# Tuning a nanobody against an HNH domain protein

The target is an HNH domain-containing protein from Acidobacteriota, possibly just one domain of it: MPYKDAETQKAYLRAYDREYYKKNRERLLEKQKEKNKRYLEKVGAWLNELKKGLSCSRCSESHPATLQFHHRDPNEKEFSVSMFRRGKYSKERILAEIAKCEVICANCHAKEHWGYLYE

The starting binder is a nanobody (VHH), numbered sequentially: QVQLQESGGGLVQPGGSLRLSCIASGRTSSIVFSGWFRQVPGKERTFVSGIIEKDGDTYYVNSVKGRFTISRDRAKNTVYLQMNSLKPEDTAVYYCAALTSSSGSAYWGQGTQVTVSS

Here is the predicted structure of the unmutated complex.
Amino acid sequence: MPYKDAETQKAYLRAYDREYYKKNRERLLEKQKEKNKRYLEKVGAWLNELKKGLSCSRCSESHPATLQFHHRDPNEKEFSVSMFRRGKYSKERILAEIAKCEVICANCHAKEHWGYLYE
Amino acid sequence: QVQLQESGGGLVQPGGSLRLSCIASGRTSSIVFSGWFRQVPGKERTFVSGIIEKDGDTYYVNSVKGRFTISRDRAKNTVYLQMNSLKPEDTAVYYCAALTSSSGSAYWGQGTQVTVSS
Repeated sequence: MPYKDAETQKAYLRAYDREYYKKNRERLLEKQKEKNKRYLEKVGAWLNELKKGLSCSRCSESHPATLQFHHRDPNEKEFSVSMFRRGKYSKERILAEIAKCEVICANCHAKEHWGYLYE
Repeated sequence: QVQLQESGGGLVQPGGSLRLSCIASGRTSSIVFSGWFRQVPGKERTFVSGIIEKDGDTYYVNSVKGRFTISRDRAKNTVYLQMNSLKPEDTAVYYCAALTSSSGSAYWGQGTQVTVSS
């Protein structure tokens, strides 16, 4: 819509520019959220495939659902195992952290924890 | 159940090249991941490069991308690290590591010294 004076036209153009940048920023933020989600899904699938090649260090259990990574030395930990799927760490950093870990199934871990607490 | 032996370290001038080798013996068919780590005295061991045996996918820390290349020769049970355009900050003891399906922890070699100095 045309405006009669330069001051009103300038105000209109400034408002138009603000809305344009706002919409563009929202669109870019939404694209970044989707990119992050896809990355985490890719890392999760990759970690699932890696775990299929592993087995418990204490028994014959090998199902990926039961296998857990546990740091051998807490002083060597850079980030927690829970962050492998959530922290947006690179696959390189996850592999380096896995090298510090022992692979133990949930049953063996629970038995060890019971022994620590009650024996 | 896996033994690892590194070789190929040495003294080299900046901009030079070295090729590290890691020969695996024992139950090598159980290896899931092979990699190279390095350690400077007084600091913790850090990741350099790795290869997943199943699909051959390779991984590199950002500081070595484009300069270092990991590769493998399955017939010889050997993993290589070709190190080009070497810098003084690459000076470290380089360790080979292997994660096996049955071990629960990584196996490590004895280390080989790489020194980049003029």

The target site includes a helical face, running through Trp46, Glu49, Leu50 and Gly53 and from Lys91 to Ala99. Beside it lie a loop, Leu54 to Ser57, and a short strand, Cys101 to Val103. The nanobody covers the helices mainly with CDR1, CDR2 and its framework, while CDR3 reaches the loop and strand.

All structures and binding outcomes here are computed, not measured. Each step mutates the best design so far and is compared with it.

## CDR1 and the edge of CDR3

Step 1. The binder's Val32 rests against target Gly53 and Leu54, while its Ser105 grazes target Arg72 and Cys101. Would you expect V32N + S105E to loosen the hold?

Result: Yes, the predicted hold is far looser, and no reliable pose emerges. A polar asparagine may sit badly against Leu54, but the glutamate could share the blame. Both mutations are dropped.

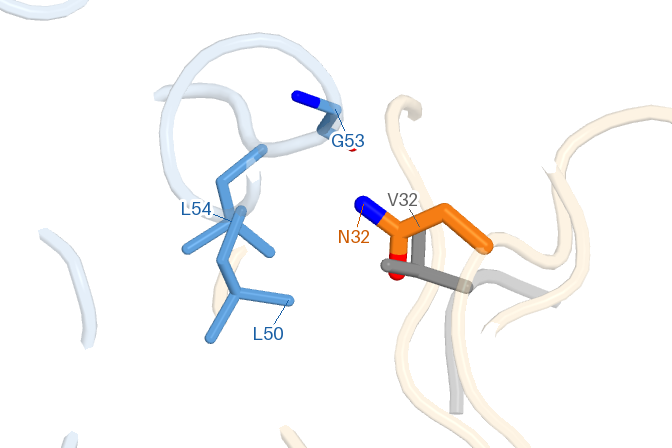
V32N beside target Leu50, Gly53 and Leu54, with the old side chain in gray, the new one in orange and the target in blue. Each close-up shows one of several predicted models, with close polar atoms joined by dashes; the text goes by what most predictions agree on, which may be fewer bonds.

Step 2. The binder's Phe33 lies against target Leu95, and Ser105 still sits at the rim. Would ordering F33Y + S105R give you a better binder?

Result: Yes, a better predicted binder, and both mutations carry forward. Tyr33 keeps the packing and adds a hydrogen bond to Leu95's backbone. Arg105 lands near target Arg72, normally an unwelcome pairing of positive charges. The new bond is a plausible source of the gain, though neither mutation is tested alone.

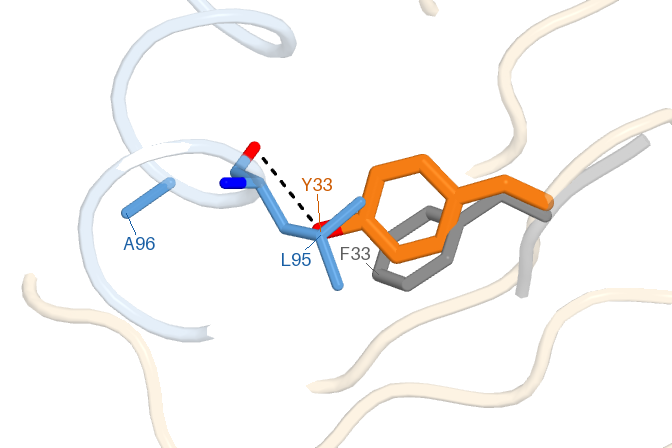
F33Y beside target Leu95 and Ala96.

## CDR2 and the helical face

Step 3. The binder's Tyr59 hydrogen-bonds to target Trp46 and nestles against Trp46, Lys91, Glu92 and Leu95. Is Y59G neutral for binding?

Result: No, it is predicted to be severely detrimental, with no dependable pose. Glycine removes both ring and hydroxyl, probably emptying a space between the helices. Tyr59 stays.

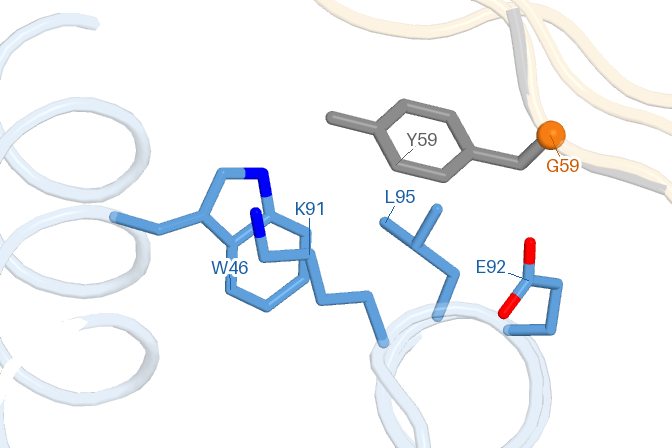
Y59G laid onto the earlier pose, with target Trp46, Lys91, Glu92 and Leu95.

Step 4. Y59H puts a different aromatic ring at that same spot. Which binds more strongly, this variant or the best design so far?

Result: The best design so far, by a wide predicted margin. The variant has no convincing pose. Histidine is shorter and more polar, so it may neither fill the space nor reach Trp46.

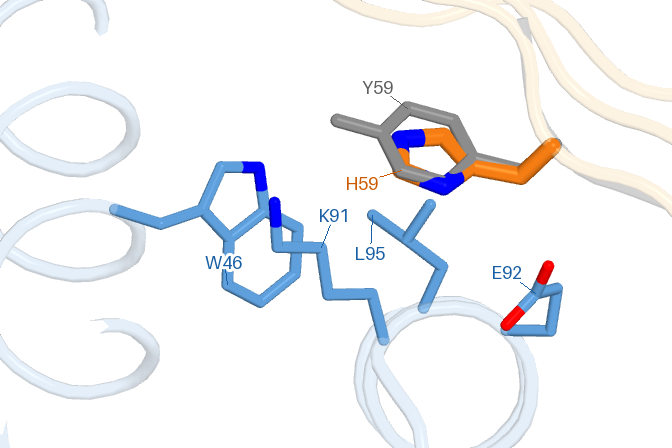
Y59H with target Trp46, Lys91, Glu92 and Leu95.

Step 5. Besides Tyr59 on the helices, the binder has Gly104 making a backbone hydrogen bond to target Val103's backbone. Could Y59D + G104Q tighten the hold?

Result: No, the modelled hold is far looser and the pose uncertain. Aspartate would put a negative charge near target Glu92, and glutamine might crowd the strand. Losing the tyrosine could be enough by itself.

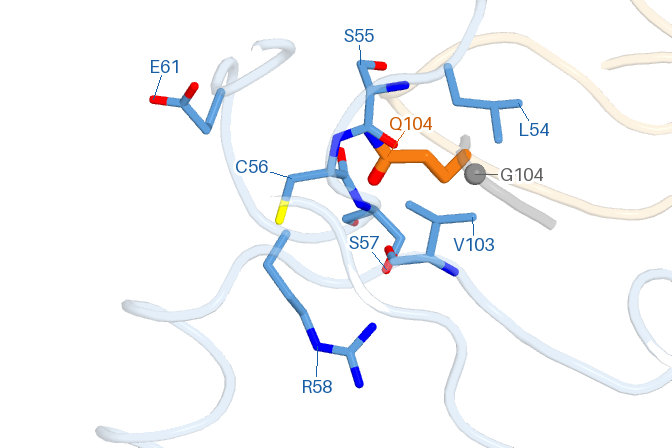
G104Q laid onto the earlier pose, near target Leu54 to Arg58, Glu61 and Val103.

Step 6. The binder's Asp57 has no lasting contact with the target. Does D57S gain or lose affinity?

Result: Neither; predicted affinity is about the same. Serine makes no steady contact either, which likely explains the indifference. Asp57 is kept.

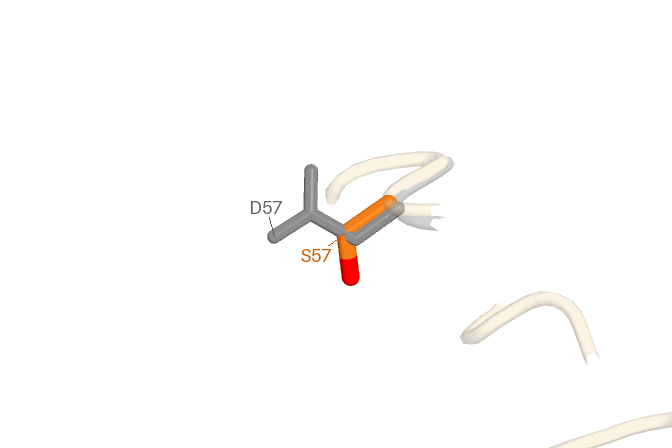
D57S, with no target residue close enough to draw.

Step 7. The binder's Ala106 sits against target Ala99, away from Tyr59's place by Trp46. Would you expect Y59T + A106I to loosen the hold?

Result: Yes, the computed hold is much looser, without a trustworthy pose. Threonine's hydroxyl probably falls well short of where tyrosine's reaches. Any cost of isoleucine is hidden by that loss.

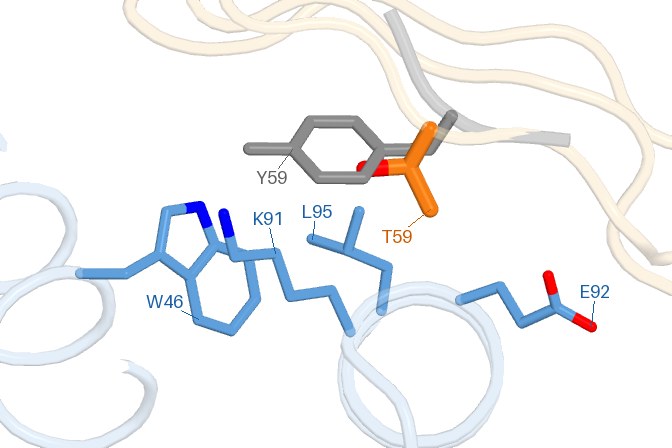
Y59T with target Trp46, Lys91, Glu92 and Leu95.

## CDR3 along the loop and strand

Step 8. The binder's Thr100 and Ser102 only brush target Leu54 and Ser55, respectively. Would ordering T100I + S102T give you a better binder?

Result: Yes, predicted binding improves, and both carry forward. Ile100 has no steady target contact, and Thr102 just grazes target Cys56. Elsewhere, binder Val32 gains packing on target Leu50, while binder Ser101 loses one hydrogen bond to Ser55. The benefit may be indirect, through the shape of CDR3.

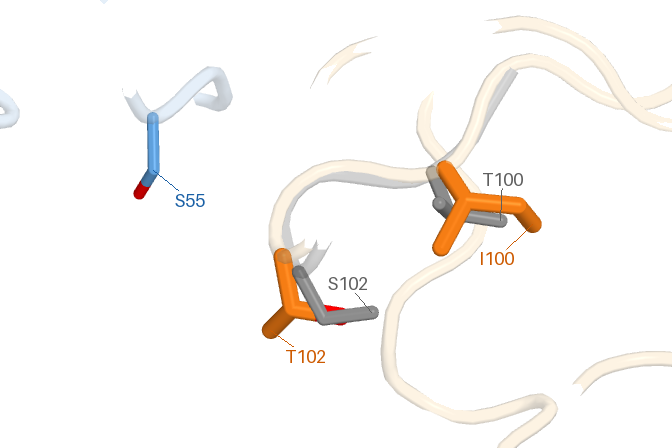
T100I + S102T near target Ser55.

Step 9. T102S restores serine where the binder's Thr102 grazes target Cys56. Is it neutral?

Result: Yes, neutral in the prediction. Ser102 lightly touches target Ser55 and Cys56. This points to Ile100 as the source of the previous gain. Thr102 remains in the design.

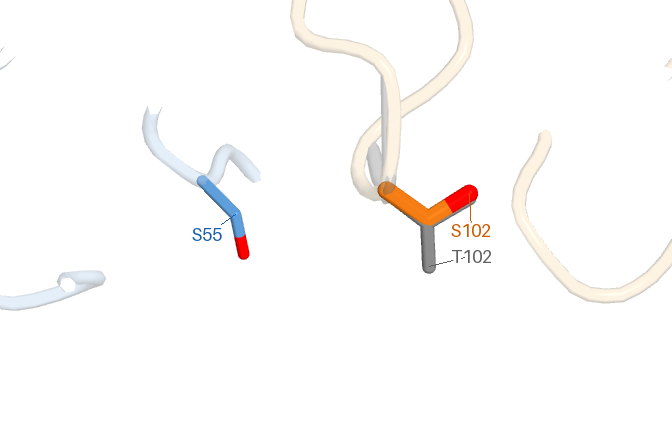
T102S near target Ser55.

Step 10. The binder's Ser101 pairs its backbone with target Ser55's, and its Ser103 skims target Ser57. Which binds more strongly, S101T + S103N or the best design so far?

Result: The best design so far is predicted to be far stronger. Thr101 loses the backbone pairing and merely brushes Leu54, while Asn103 skims Ser55 to Ser57. Binder Thr102 picks up a hydrogen bond to Ser55, but Tyr59 loses its packing on Trp46. Larger side chains may unsettle this turn.

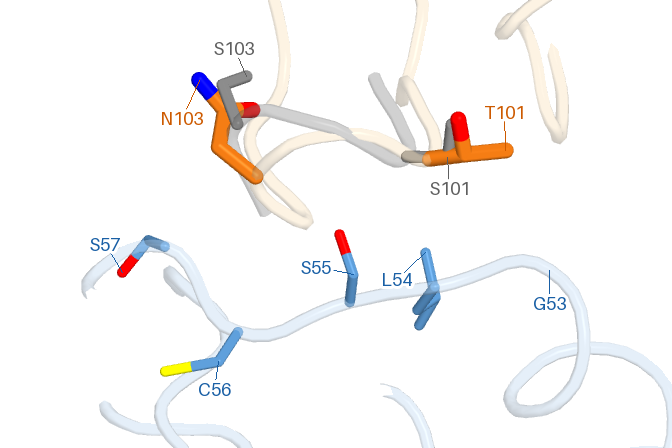
S101T + S103N along target Gly53 to Ser57.

Step 11. The binder's Leu99 lies against target Leu54 and Ile98, and Gly104 bonds to Val103's backbone. Could L99K + G104R tighten the hold?

Result: No, the predicted hold is far looser, with no settled pose. Lysine would bring charge into a greasy patch, and arginine adds bulk where there was no side chain. Either could be responsible.

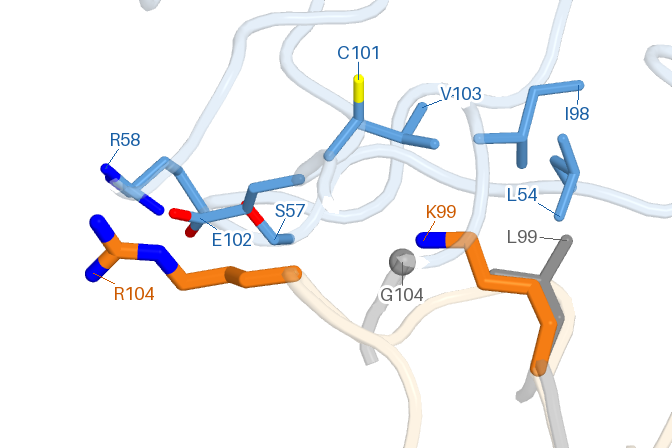
L99K + G104R laid onto the earlier pose, near target Leu54, Ile98 and Cys101 to Val103.

Step 12. The binder's Tyr59 spans the helices, while Ser103 barely reaches target Ser57. Does Y59S + S103N gain or lose affinity?

Result: It loses a great deal of predicted affinity, and no reliable pose appears. Serine cannot replace the ring's packing, so this says little about Asn103.

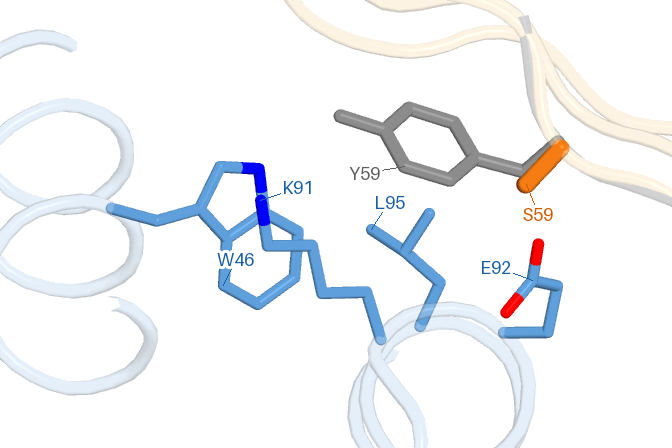
Y59S laid onto the earlier pose, with target Trp46, Lys91, Glu92 and Leu95.

Step 13. Return to the binder's Ser101, paired with target Ser55, and Ser103, beside target Ser57. Would you expect S101F + S103D to loosen the hold?

Result: Yes, the modelled hold is far looser. Yet Phe101 keeps the backbone pairing, adds a further hydrogen bond to Ser55 and leans on Gly53 and Leu54, while Asp103 brushes Ser55 and Ser57. These contacts do not explain the loss.

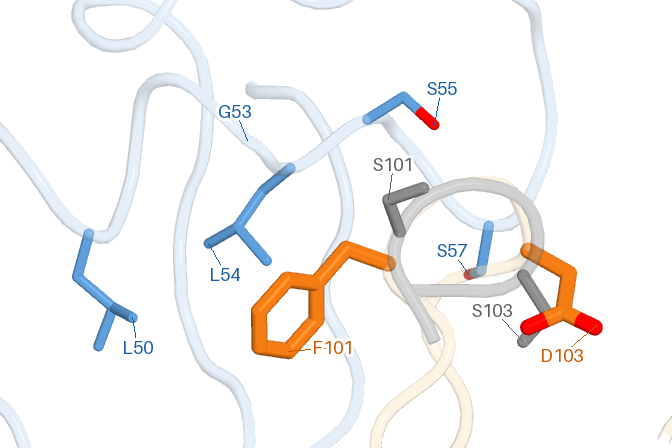
S101F + S103D near target Leu50, Gly53, Leu54, Ser55 and Ser57.

## Around Trp46 and Leu95

Step 14. The binder's Ile52 packs against target Trp46, and its Lys54 forms a salt bridge with target Glu49. Would ordering I52A + K54Y give you a better binder?

Result: No, a much worse predicted binder, with no credible pose. The pair removes both hydrophobic cover and a charge partner, and their costs cannot be separated.

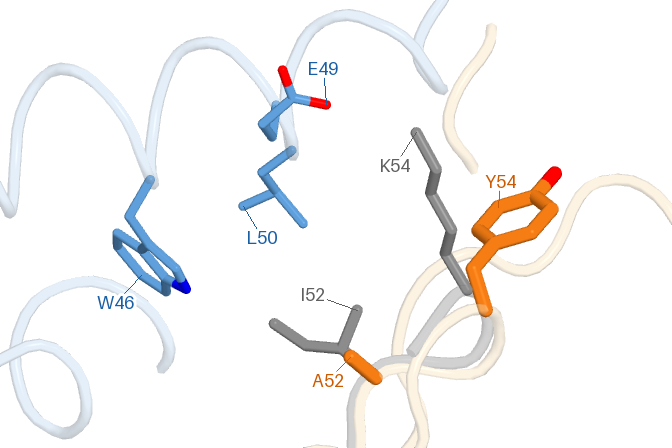
I52A + K54Y laid onto the earlier pose, with target Trp46, Glu49 and Leu50.

Step 15. The binder's Tyr33 packs against and hydrogen-bonds to target Leu95, while Arg105 sits near target Arg72. Is reverting both, Y33F + R105S, neutral?

Result: No, it is predicted to be detrimental. Phe33 keeps the packing but loses the bond, and Ser105 only grazes target Arg72, Cys101 and Glu102. Binder Ser101 regains a bond to Ser55, but Val32 leaves Leu50. This agrees with step 2, and Tyr33 and Arg105 stay.

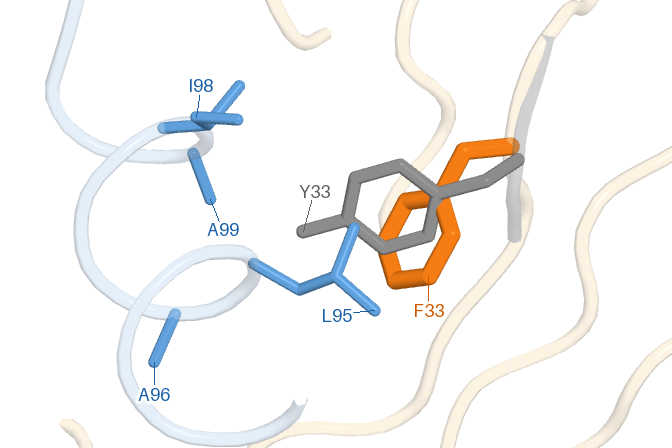
Y33F with target Leu95, Ala96, Ile98 and Ala99.

Step 16. The binder's Ser29, in CDR1, makes no steady target contact. Which binds more strongly, S29F or the best design so far?

Result: The variant is predicted to be stronger and carries forward. Phe29 has no steady contact either. However, binder Val32 now packs on target Gly53, Ile52 reaches target Leu50, and Ser101 hydrogen-bonds to Gly53's backbone. The ring may help by settling the binder's own loops.

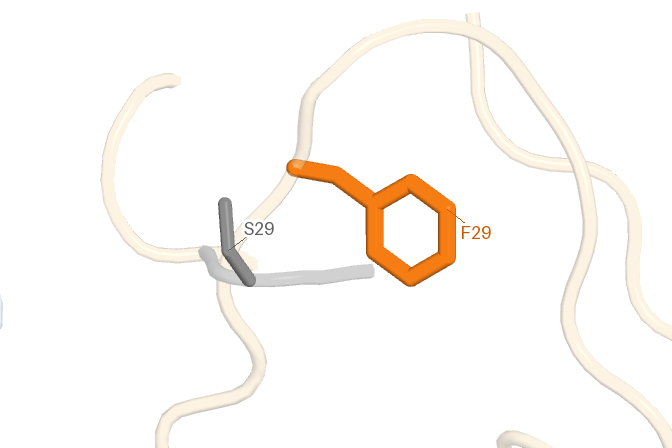
S29F with the old binder laid onto the new pose and no target residue close enough to draw.

Step 17. The binder's Tyr33 holds target Leu95, and Ala106 meets target Ala99. Could Y33L + A106V tighten the hold?

Result: No, the predicted hold stays similar, and the pair is not kept. Leu33 and Val106 keep those packing partners, but the hydrogen bond to Leu95 goes. Binder Arg105 trades its proximity to Arg72 for packing on target Ser57 and a salt bridge with target Glu102, while Val32 loses Leu50 and Gly53. Gains and losses may cancel.

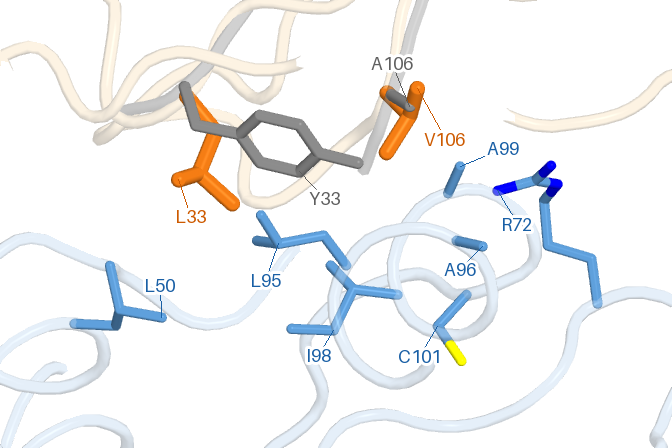
Y33L + A106V near target Leu50, Arg72, Leu95, Ile98 and Ala99.

## What this target wants

The best design overall comes from step 16 and carries S29F + F33Y + T100I + S102T + S105R. It is predicted to bind far better than the start, with a confidently modelled interface.

Its sequence: QVQLQESGGGLVQPGGSLRLSCIASGRTFSIVYSGWFRQVPGKERTFVSGIIEKDGDTYYVNSVKGRFTISRDRAKNTVYLQMNSLKPEDTAVYYCAALISTSGRAYWGQGTQVTVSS

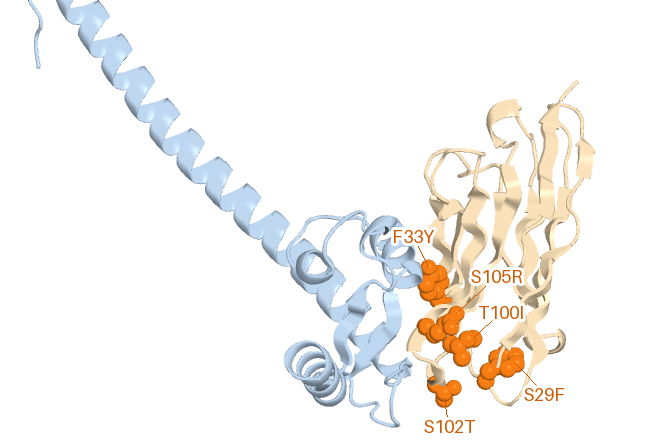
The final complex, with the target in pale blue, the binder in pale orange and side chains that differ from the start as orange spheres.

The predictions most clearly favor tyrosine at binder position 59, packed between the helices and bonded to target Trp46. Every variant replacing it fares far worse.

Around it, they favor hydrophobic cover: binder Val32, Ile52 and Leu99 over the target's Trp46, Leu50 and Leu54 patch, and framework Phe37, Phe47 and Trp108 along the stretch from Glu92 to Ala99. Binder Lys54 complements target Glu49. Tyr33 with Arg105 beats phenylalanine with serine, although leucine at 33 is tolerated alongside Val106.

In CDR3, the predictions favor small residues at 101, 103 and 104, with Ser101 and Gly104 pairing their backbones with target Ser55 and Val103. Enlarging these, or putting polar groups at 32 or 99, looks risky, though the evidence comes only from paired mutations. Binder positions 57 and 102 tolerate serine, while hydrophobic Phe29 and probably Ile100 appear to help without any steady contact with the target.